# Reading a minibinder's interface with an FMN reductase-like protein

The binder covers a surface made of aromatic-rich loops, a short stretch of strand, and helices bearing both charged and nonpolar side chains. That surface belongs to an NADPH-dependent FMN reductase-like domain-containing protein from Clostridium.

Target sequence: MKILVINDRQNENKLGREIIEKTIKTFQTKKIEFKSYNLALDDLHYCIGCFSCWLKTPGMCVFDDLGRKICEDFIKSDVVLYVGPIKYGCYSPVIKRSLDRQIPNILPFFEEVNGEMHHSPRYDKYPELVALGYSEDVSSEEEETFSSLVTANGINLQKNGAKAYVCKNDADIDEYISDFEVYLKEREVR

Starting minibinder, 84 residues: GEEEPAIRAMLLPDGGPSLLHIRFKTKLPEEFKALYRRAFEALMREDRKAFSELIDEIERKSAGPEQYALRYFLEQMKRVRRRL

Backbone model:
């Protein structure tokens, strides 16, 4: 099992730091292979909707930045974990940018999935998608919105949905770690 | 102002439509899926005339408020046309 972690670098956010530290420690303790990116906005150019990754360099973004390596690591992983603060019930700008930069891993053509329109797969195998959002002030409506967006993006990236975690405090972090350990054990390749 | 979270997830930082689609409640009719496929194929073979004609046809057929998802995909394609 190989895990890709995409973390929004939040140097000033105590909750975010604790989450990523405990997550990485869990992987190290269990000897799980992983790769972690701690991103700020300047590490990735945002997707400009140019279609170059579909038309000119199929499977590769026009921007020669960290996003190209992340796309490769994404498709080679069994699980991809996004970690960032919840903003208005949605992803942080860093996580949203990282998700938008996954376009090279799908095709421009559409197919219907469970009554919804989604892009067709480029590859035969995709990772399970997991997203963890944190905020001390998140409302229940924002939690529901976040979970719904994570599910939709899991479908966009060729799965039946995705696992969402929401952490508001230390007790939630402990619960997340315990549940995530079970989640990973259930998905071990034998 | 306040925006619906689903709308924010559908946008790029410059305000244009994201290529990573979020769930739409409204299905695309099969004829529009076929038109979009033909438009992408025209782009792949570098047939700018065919592409522009197909986009114009999609736009003519996509009137009405029930066609929100169709208008979203149309705006993606129009942004590509402007950059060609």
């Amino acid at each position: 099992m190989k895990i890709l972690v995409i973390n929004d670098r939040q140097n000033e956010n105590k909750l975010g730091r604790e989450i990523i530290e405990k997550t990485i420690k869990t992987f190290q303790t269990k000897k799980i292979e992983f790769k972690s990116y701690n991103l700020a906005l300047d590490d990735l150019h945002y997707c400009i909707g140019c279609f170059s990754c579909w038309l000119k360099t199929p499977g590769m973004c026009v921007f020669d930045d960290l996003g190209r390596k992340i796309c490769e690591d994404f498709i080679k992983s069994d699980v991809v974990l996004y970690v960032g603060p919840i903003k208005y019930g949605c992803y942080s700008p860093v996580i949203k940018r990282s998700l938008d930069r996954q376009i090279p891993n799908i095709l421009p053509f559409f197919e219907e999935v469970n009554g919804e329109m989604h892009h067709s797969p480029r590859y035969d195998k995709y990772p399970e998608l997991v997203a963890l959002g944190y905020s001390e002030d998140v409302s229940s409506e924002e939690e529901e919105t976040f979970s719904s967006l994570v599910t939709a993006n899991g479908i966009n990236l060729q799965k039946n949905g995705a696992k969402a975690y929401v952490c508001k405090n230390d007790a939630d972090i402990d619960e997340y770690i315990s549940d995530f350990e079970v989640y990973l054990k259930e998905r071990e390749v034998r | 102002g306040e925006e619906e979270p689903a709308i924010r997830a559908m946008l790029l930082p410059d305000g244009g439509p994201s290529l990573l689609h979020i769930r739409f409640k409204t299905k695309l009719p099969e004829e529009f899926k076929a038109l979009y496929r033909r438009a992408f194929e025209a782009l792949m073979r570098e047939d700018r005339k065919a592409f522009s004609e197909l986009i114009d046809e999609i736009e003519r057929k996509s009137a009405g408020p029930e066609q929100y998802a169709l208008r979203y995909f149309l705006e993606q394609m129009k942004r590509v046309r402007r950059r060609l």

Nothing here is measured; every structure and outcome is a computed prediction. Each round alters the parent sequence, the best design so far, and changes are carried forward only if they improve on it.

## The long loop and the helices beside it

The first round makes L12N/F40Y. The binder's loop residue L12 touches target C47 and I48, while F40, in helix 2, rests against target F51, W54, P108 and F109. Does the pair impair predicted binding?

Yes, and the binder can no longer be placed reliably. Both changes add polar groups at nonpolar contacts, so either could be responsible.

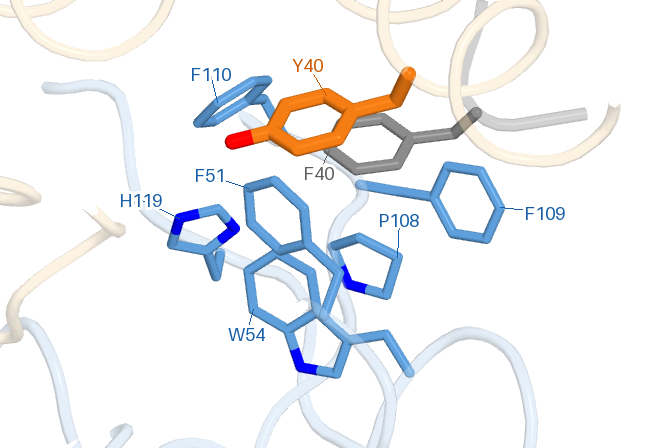
F40Y near target F51, W54, P108 and F109, with the old side chain gray, the new one orange and target residues blue. The close-ups each come from a single predicted structure, whose polar contacts are dashed; the text counts only contacts that most of the models share.

Next comes P17S/S18L in the binder's loop. P17 has no lasting partner, and S18 hydrogen-bonds to target D100. How would you describe the impact on binding?

Negative, the prediction says, with no dependable pose. Leucine's side chain cannot hydrogen-bond, and removing proline may loosen the loop.

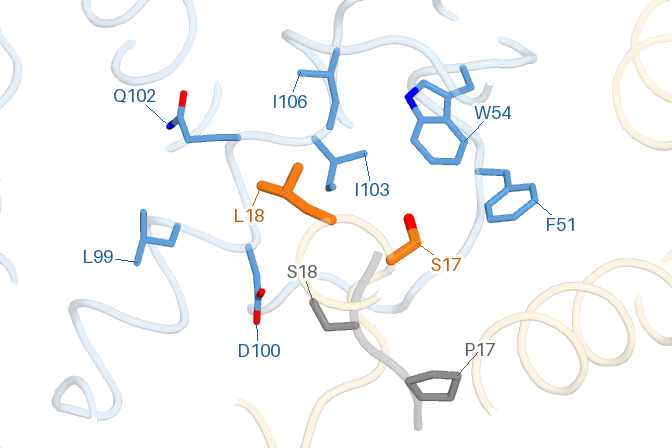
P17S/S18L laid onto the earlier pose, near target L99, D100 and I103.

P17S now joins R83E. In binder helix 4, R83 lies against target I48 and hydrogen-bonds to its backbone. How does the variant compare with the parent sequence?

It is predicted to bind comparably and is not kept. E83 has no stable contact, and S17 only grazes target C47 and D100. The pose shifts, and a new hydrogen bond from binder Y36 to the backbone of target P108 may help offset the losses.

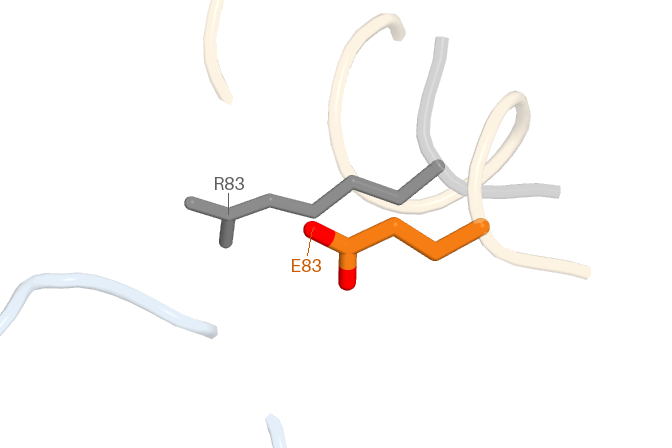
R83E, with the old binder laid onto the new pose and no target residue close enough to draw.

L28Y/L43N replaces two binder leucines: L28 in the loop, touching target M117, and L43 in helix 2, touching target F51 and L55. Where does this variant land?

On par in the prediction, so the parent sequence stays. Y28 leaves M117, and N43 retains only L55. Binder T26 and Q76 pick up M117 and F51 respectively, which may compensate.

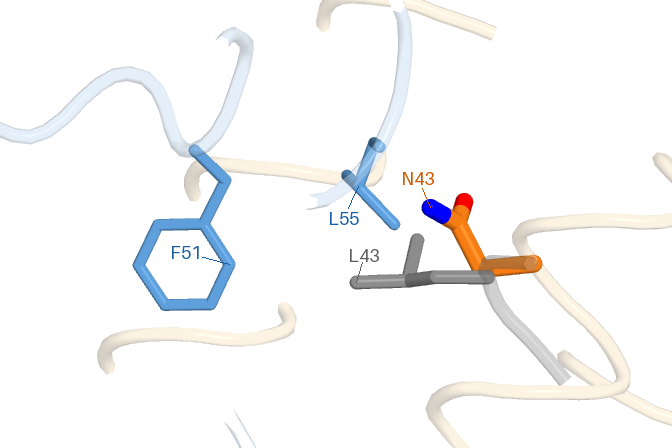
L43N beside target F51 and L55.

P13S/F40Y alters the binder's loop proline, which touches target Y46, and revisits F40 on the aromatic patch around target F51. Is predicted binding impaired?

Yes, and no trustworthy pose emerges. Both variants with Y40 fare worse, suggesting that its hydroxyl suits the patch poorly, though neither tests it alone.

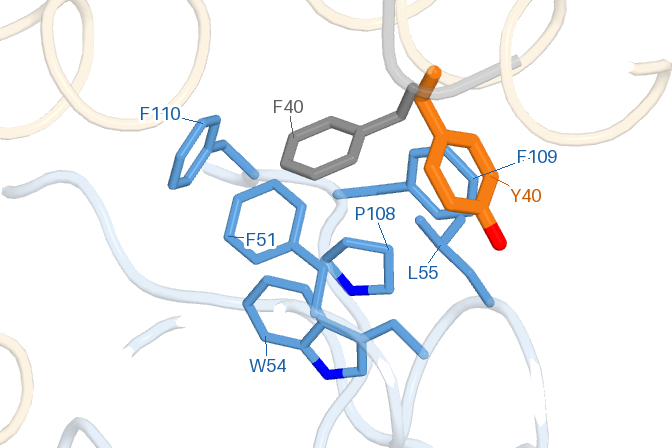
F40Y laid onto the earlier pose, among target F51, W54, L55 and F109.

L20Y/F40H puts histidine on that same patch and replaces the binder's loop residue L20, which nestles against target L99, I103 and N156. What impact would you expect?

Most likely negative, with the modelled placement uncertain. Tyrosine may be too bulky for the leucine's site, and histidine offers less nonpolar surface than phenylalanine.

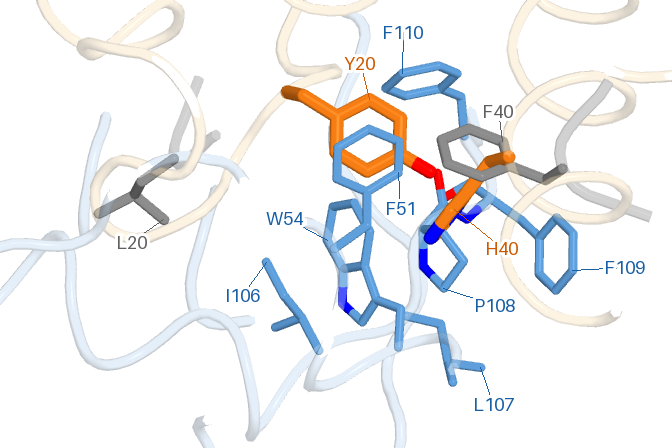
L20Y/F40H laid onto the earlier pose, near target F51, W54, P108 and F110.

L20Y returns with R23A. The binder's loop residue R23 forms a salt bridge with target E116 and touches A152. How does this design compare with the parent sequence?

It is predicted to bind worse, without a clear pose. Alanine cannot form the salt bridge, and tyrosine may again crowd its site; the effects cannot be separated.

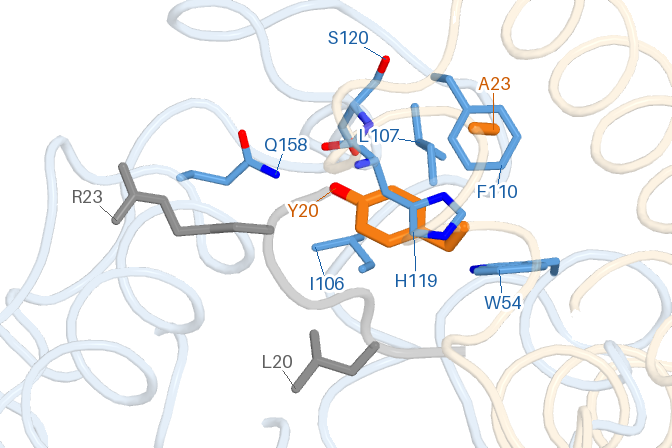
L20Y/R23A laid onto the earlier pose, near target W54, F110 and H119.

P13D/L19K adds two charges to the binder's loop. P13 touches target Y46, while L19 sits among target G49, F51, W54 and I103, its backbone hydrogen-bonded to H119. Where does the variant land?

Below the parent sequence in predicted binding, with its placement unresolved. Burying lysine among nonpolar groups is usually costly, although D13 may contribute too.

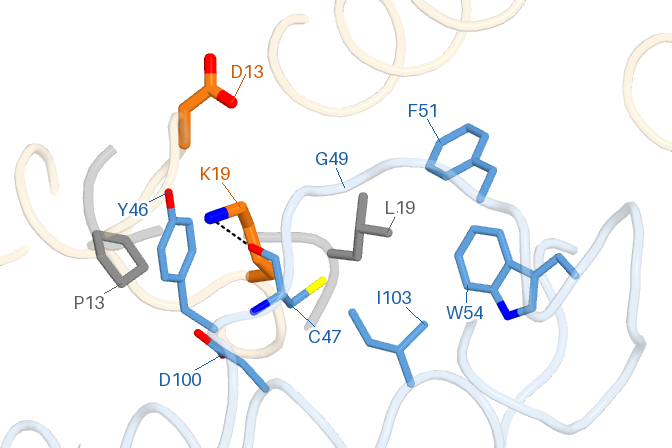
P13D/L19K with target Y46, F51, W54 and I103.

## Around target C47 and D100

S18H/L28Y changes the binder's loop serine, which hydrogen-bonds to target D100, and the leucine that touches target M117. Does this impair binding?

No, predicted binding improves greatly, and this becomes the parent sequence. H18 lies against target C47 and D100, while Y28 has no lasting contact. The pose shifts, bringing binder I22, T26 and P29 against target F110, M117 and E112 respectively. Histidine, which offers a ring while staying polar beside D100, is the likelier cause, but it is not tested alone.

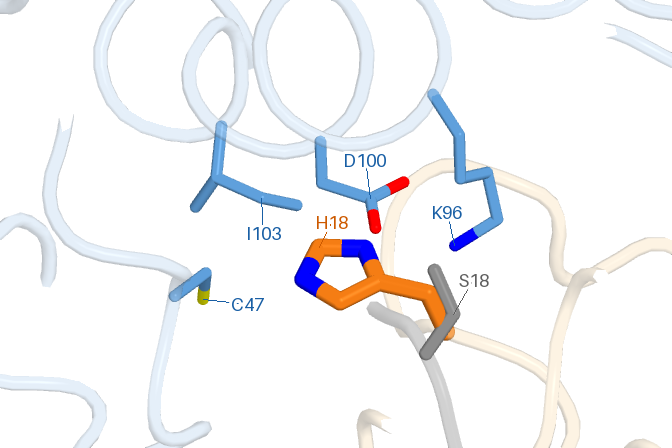
S18H with target C47, K96, D100 and I103.

On this background comes P17S/S62F. Neither the binder's loop proline nor S62, in helix 3, holds a steady contact with the target. How would you describe the impact?

Positive, by the prediction, and both changes join the parent sequence. S17 rests against target C47 and hydrogen-bonds to its backbone through both side chain and backbone. F62 finds no partner. Serine has a hydroxyl and a backbone NH that proline lacks, a plausible explanation. Earlier P17S variants show no gain, so any benefit may depend on the shifted pose.

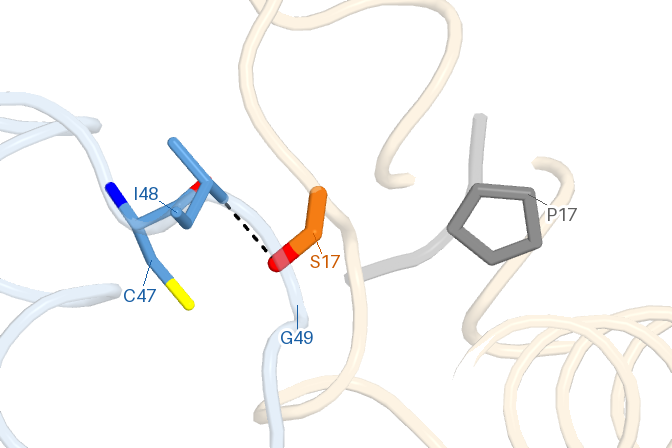
P17S beside target C47, I48 and G49, with the old binder laid onto the new pose.

S17P/L20M restores proline at that C47 contact and replaces binder L20, now against target L99, D100, I103 and L157. How does the result compare with the parent sequence?

It is predicted to bind far worse, with no reliable pose. Proline cannot donate serine's hydrogen bonds, and flexible methionine may fill the site less snugly than branched leucine.

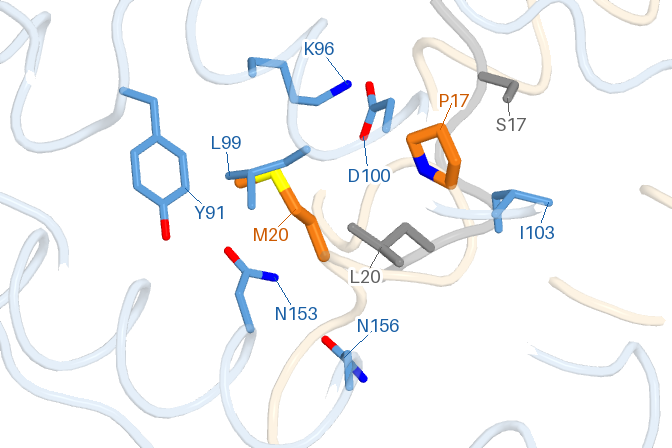
S17P/L20M laid onto the earlier pose, near target L99, D100, I103 and N156.

## The loop's flanks and the aromatic patch

P13Y/T26W adds large rings to the binder's loop. P13 now has no steady partner, and T26 touches target M117. Where does the variant land?

Far below the parent sequence in the prediction. Y13 reaches target P93 and W26 keeps M117, but binder S17 loses its backbone pairing with target C47, and binder L19 leaves target F51. The added bulk may pull the middle of the loop out of place.

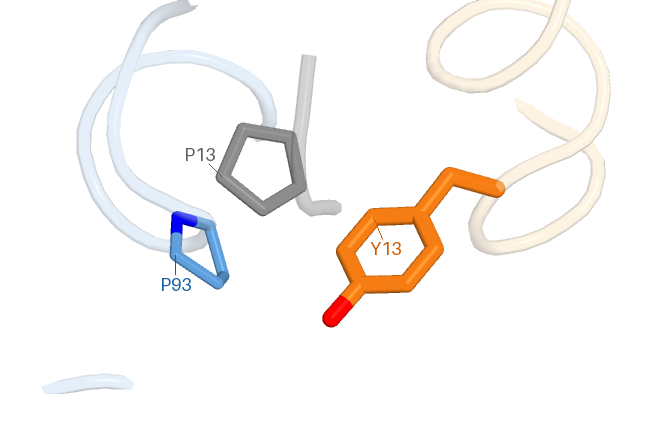
P13Y beside target P93, with the old binder laid onto the new pose.

S17N/F40N alters the binder serine bonded to target C47 and the phenylalanine touching target F51, W54, L55, P108 and F109. Is predicted binding impaired?

Yes, severely, and the pose becomes uncertain. A small polar amide is probably a poor substitute for the ring at position 40, and asparagine may not reproduce serine's geometry at 17.

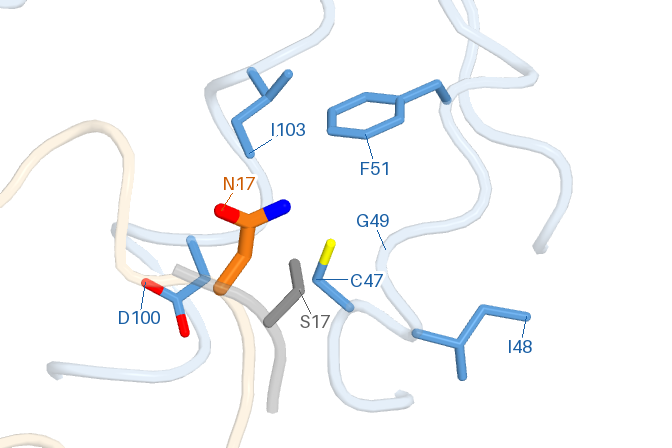
S17N with target C47, I48, G49 and D100.

D14Y/P29V follows. The binder's loop residue D14 forms salt bridges with target K96 and R97 but lies near the like-charged D100. Binder P29, in helix 2, touches target E112 and M117. What impact would you expect?

Negligible, as modelled, so the parent sequence stays. Y14 hydrogen-bonds to the backbone of target Y91 and touches S92, P93 and K96, while V29 keeps proline's partners. New contacts and relief from repulsion may balance the lost salt bridges.

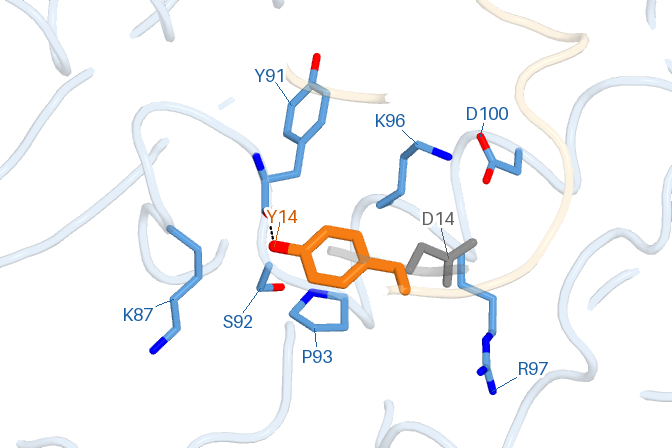
D14Y with target Y91, S92, P93, K96 and R97.

L11N/R23Y replaces binder L11, in helix 1 against target C90, and R23, which pairs with target E116 and touches H118 and A152. How does this compare with the parent sequence?

Its predicted binding is far worse, and no convincing pose is found. Losing the nonpolar side chain, the salt bridge or both could account for it.

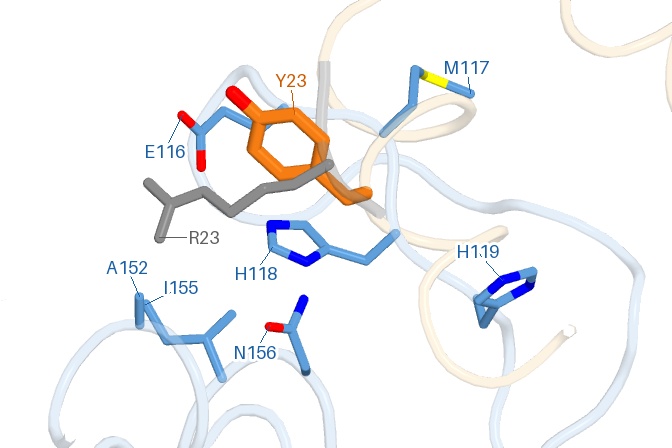
R23Y laid onto the earlier pose, near target E116, H118 and A152.

K33Y/Q76D changes two binder helices. K33, in helix 2, lies along target F110 and M117, and Q76, in helix 4, touches target F51. Where does the variant land?

Far below the parent sequence in predicted binding. Y33 adds target E111 to its partners, but D76 only brushes F51. The pose shifts, and binder S17 and L19 again lose contacts with target C47 and F51. A carboxylate beside an aromatic face, or the bulkier residue at 33, may displace the binder.

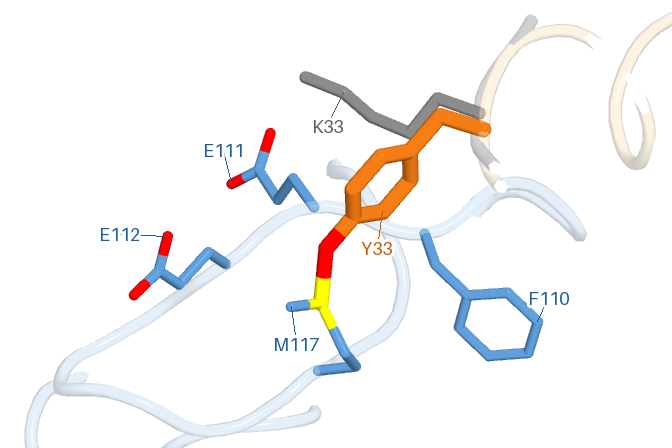
K33Y with target F110, E111, E112 and M117.

## The interface as a whole

The best design carries P17S/S18H/L28Y/S62F and is predicted to bind far better than the start.

Final sequence: GEEEPAIRAMLLPDGGSHLLHIRFKTKYPEEFKALYRRAFEALMREDRKAFSELIDEIERKFAGPEQYALRYFLEQMKRVRRRL

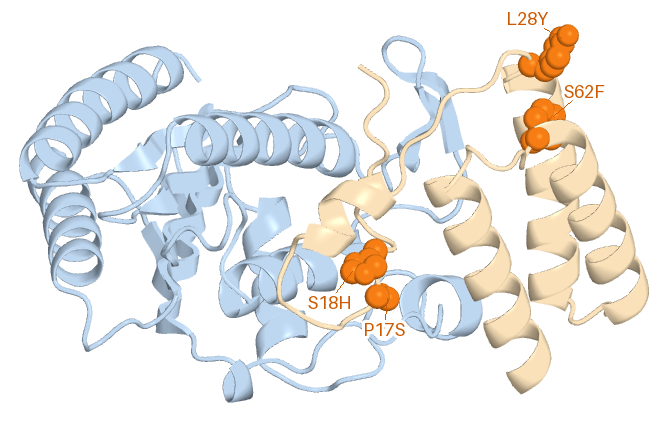
The final complex, with the target pale blue, the binder pale orange and the side chains of P17S/S18H/L28Y/S62F as orange spheres.

The predictions favor a closely fitted binder loop: serine at 17 to hydrogen-bond with the backbone of target C47, histidine at 18 near target K96 and D100, and leucines at 19 and 20 around target I103. They also favor keeping nonpolar L11 against target C90, positive R23 opposite target E116, and phenylalanine at 40 on the patch formed by target F51, W54, P108 and F109. Because all changes come in pairs, these assignments are inferences.

Binder positions 14, 29, 43 and 83 appear more tolerant, and Y28 and F62 may simply be passengers. The predictions argue against polar replacements at 40, a charge at 19, swapping out leucine at 20, and large rings that gain peripheral contacts while the loop loses its hold on target C47 and F51.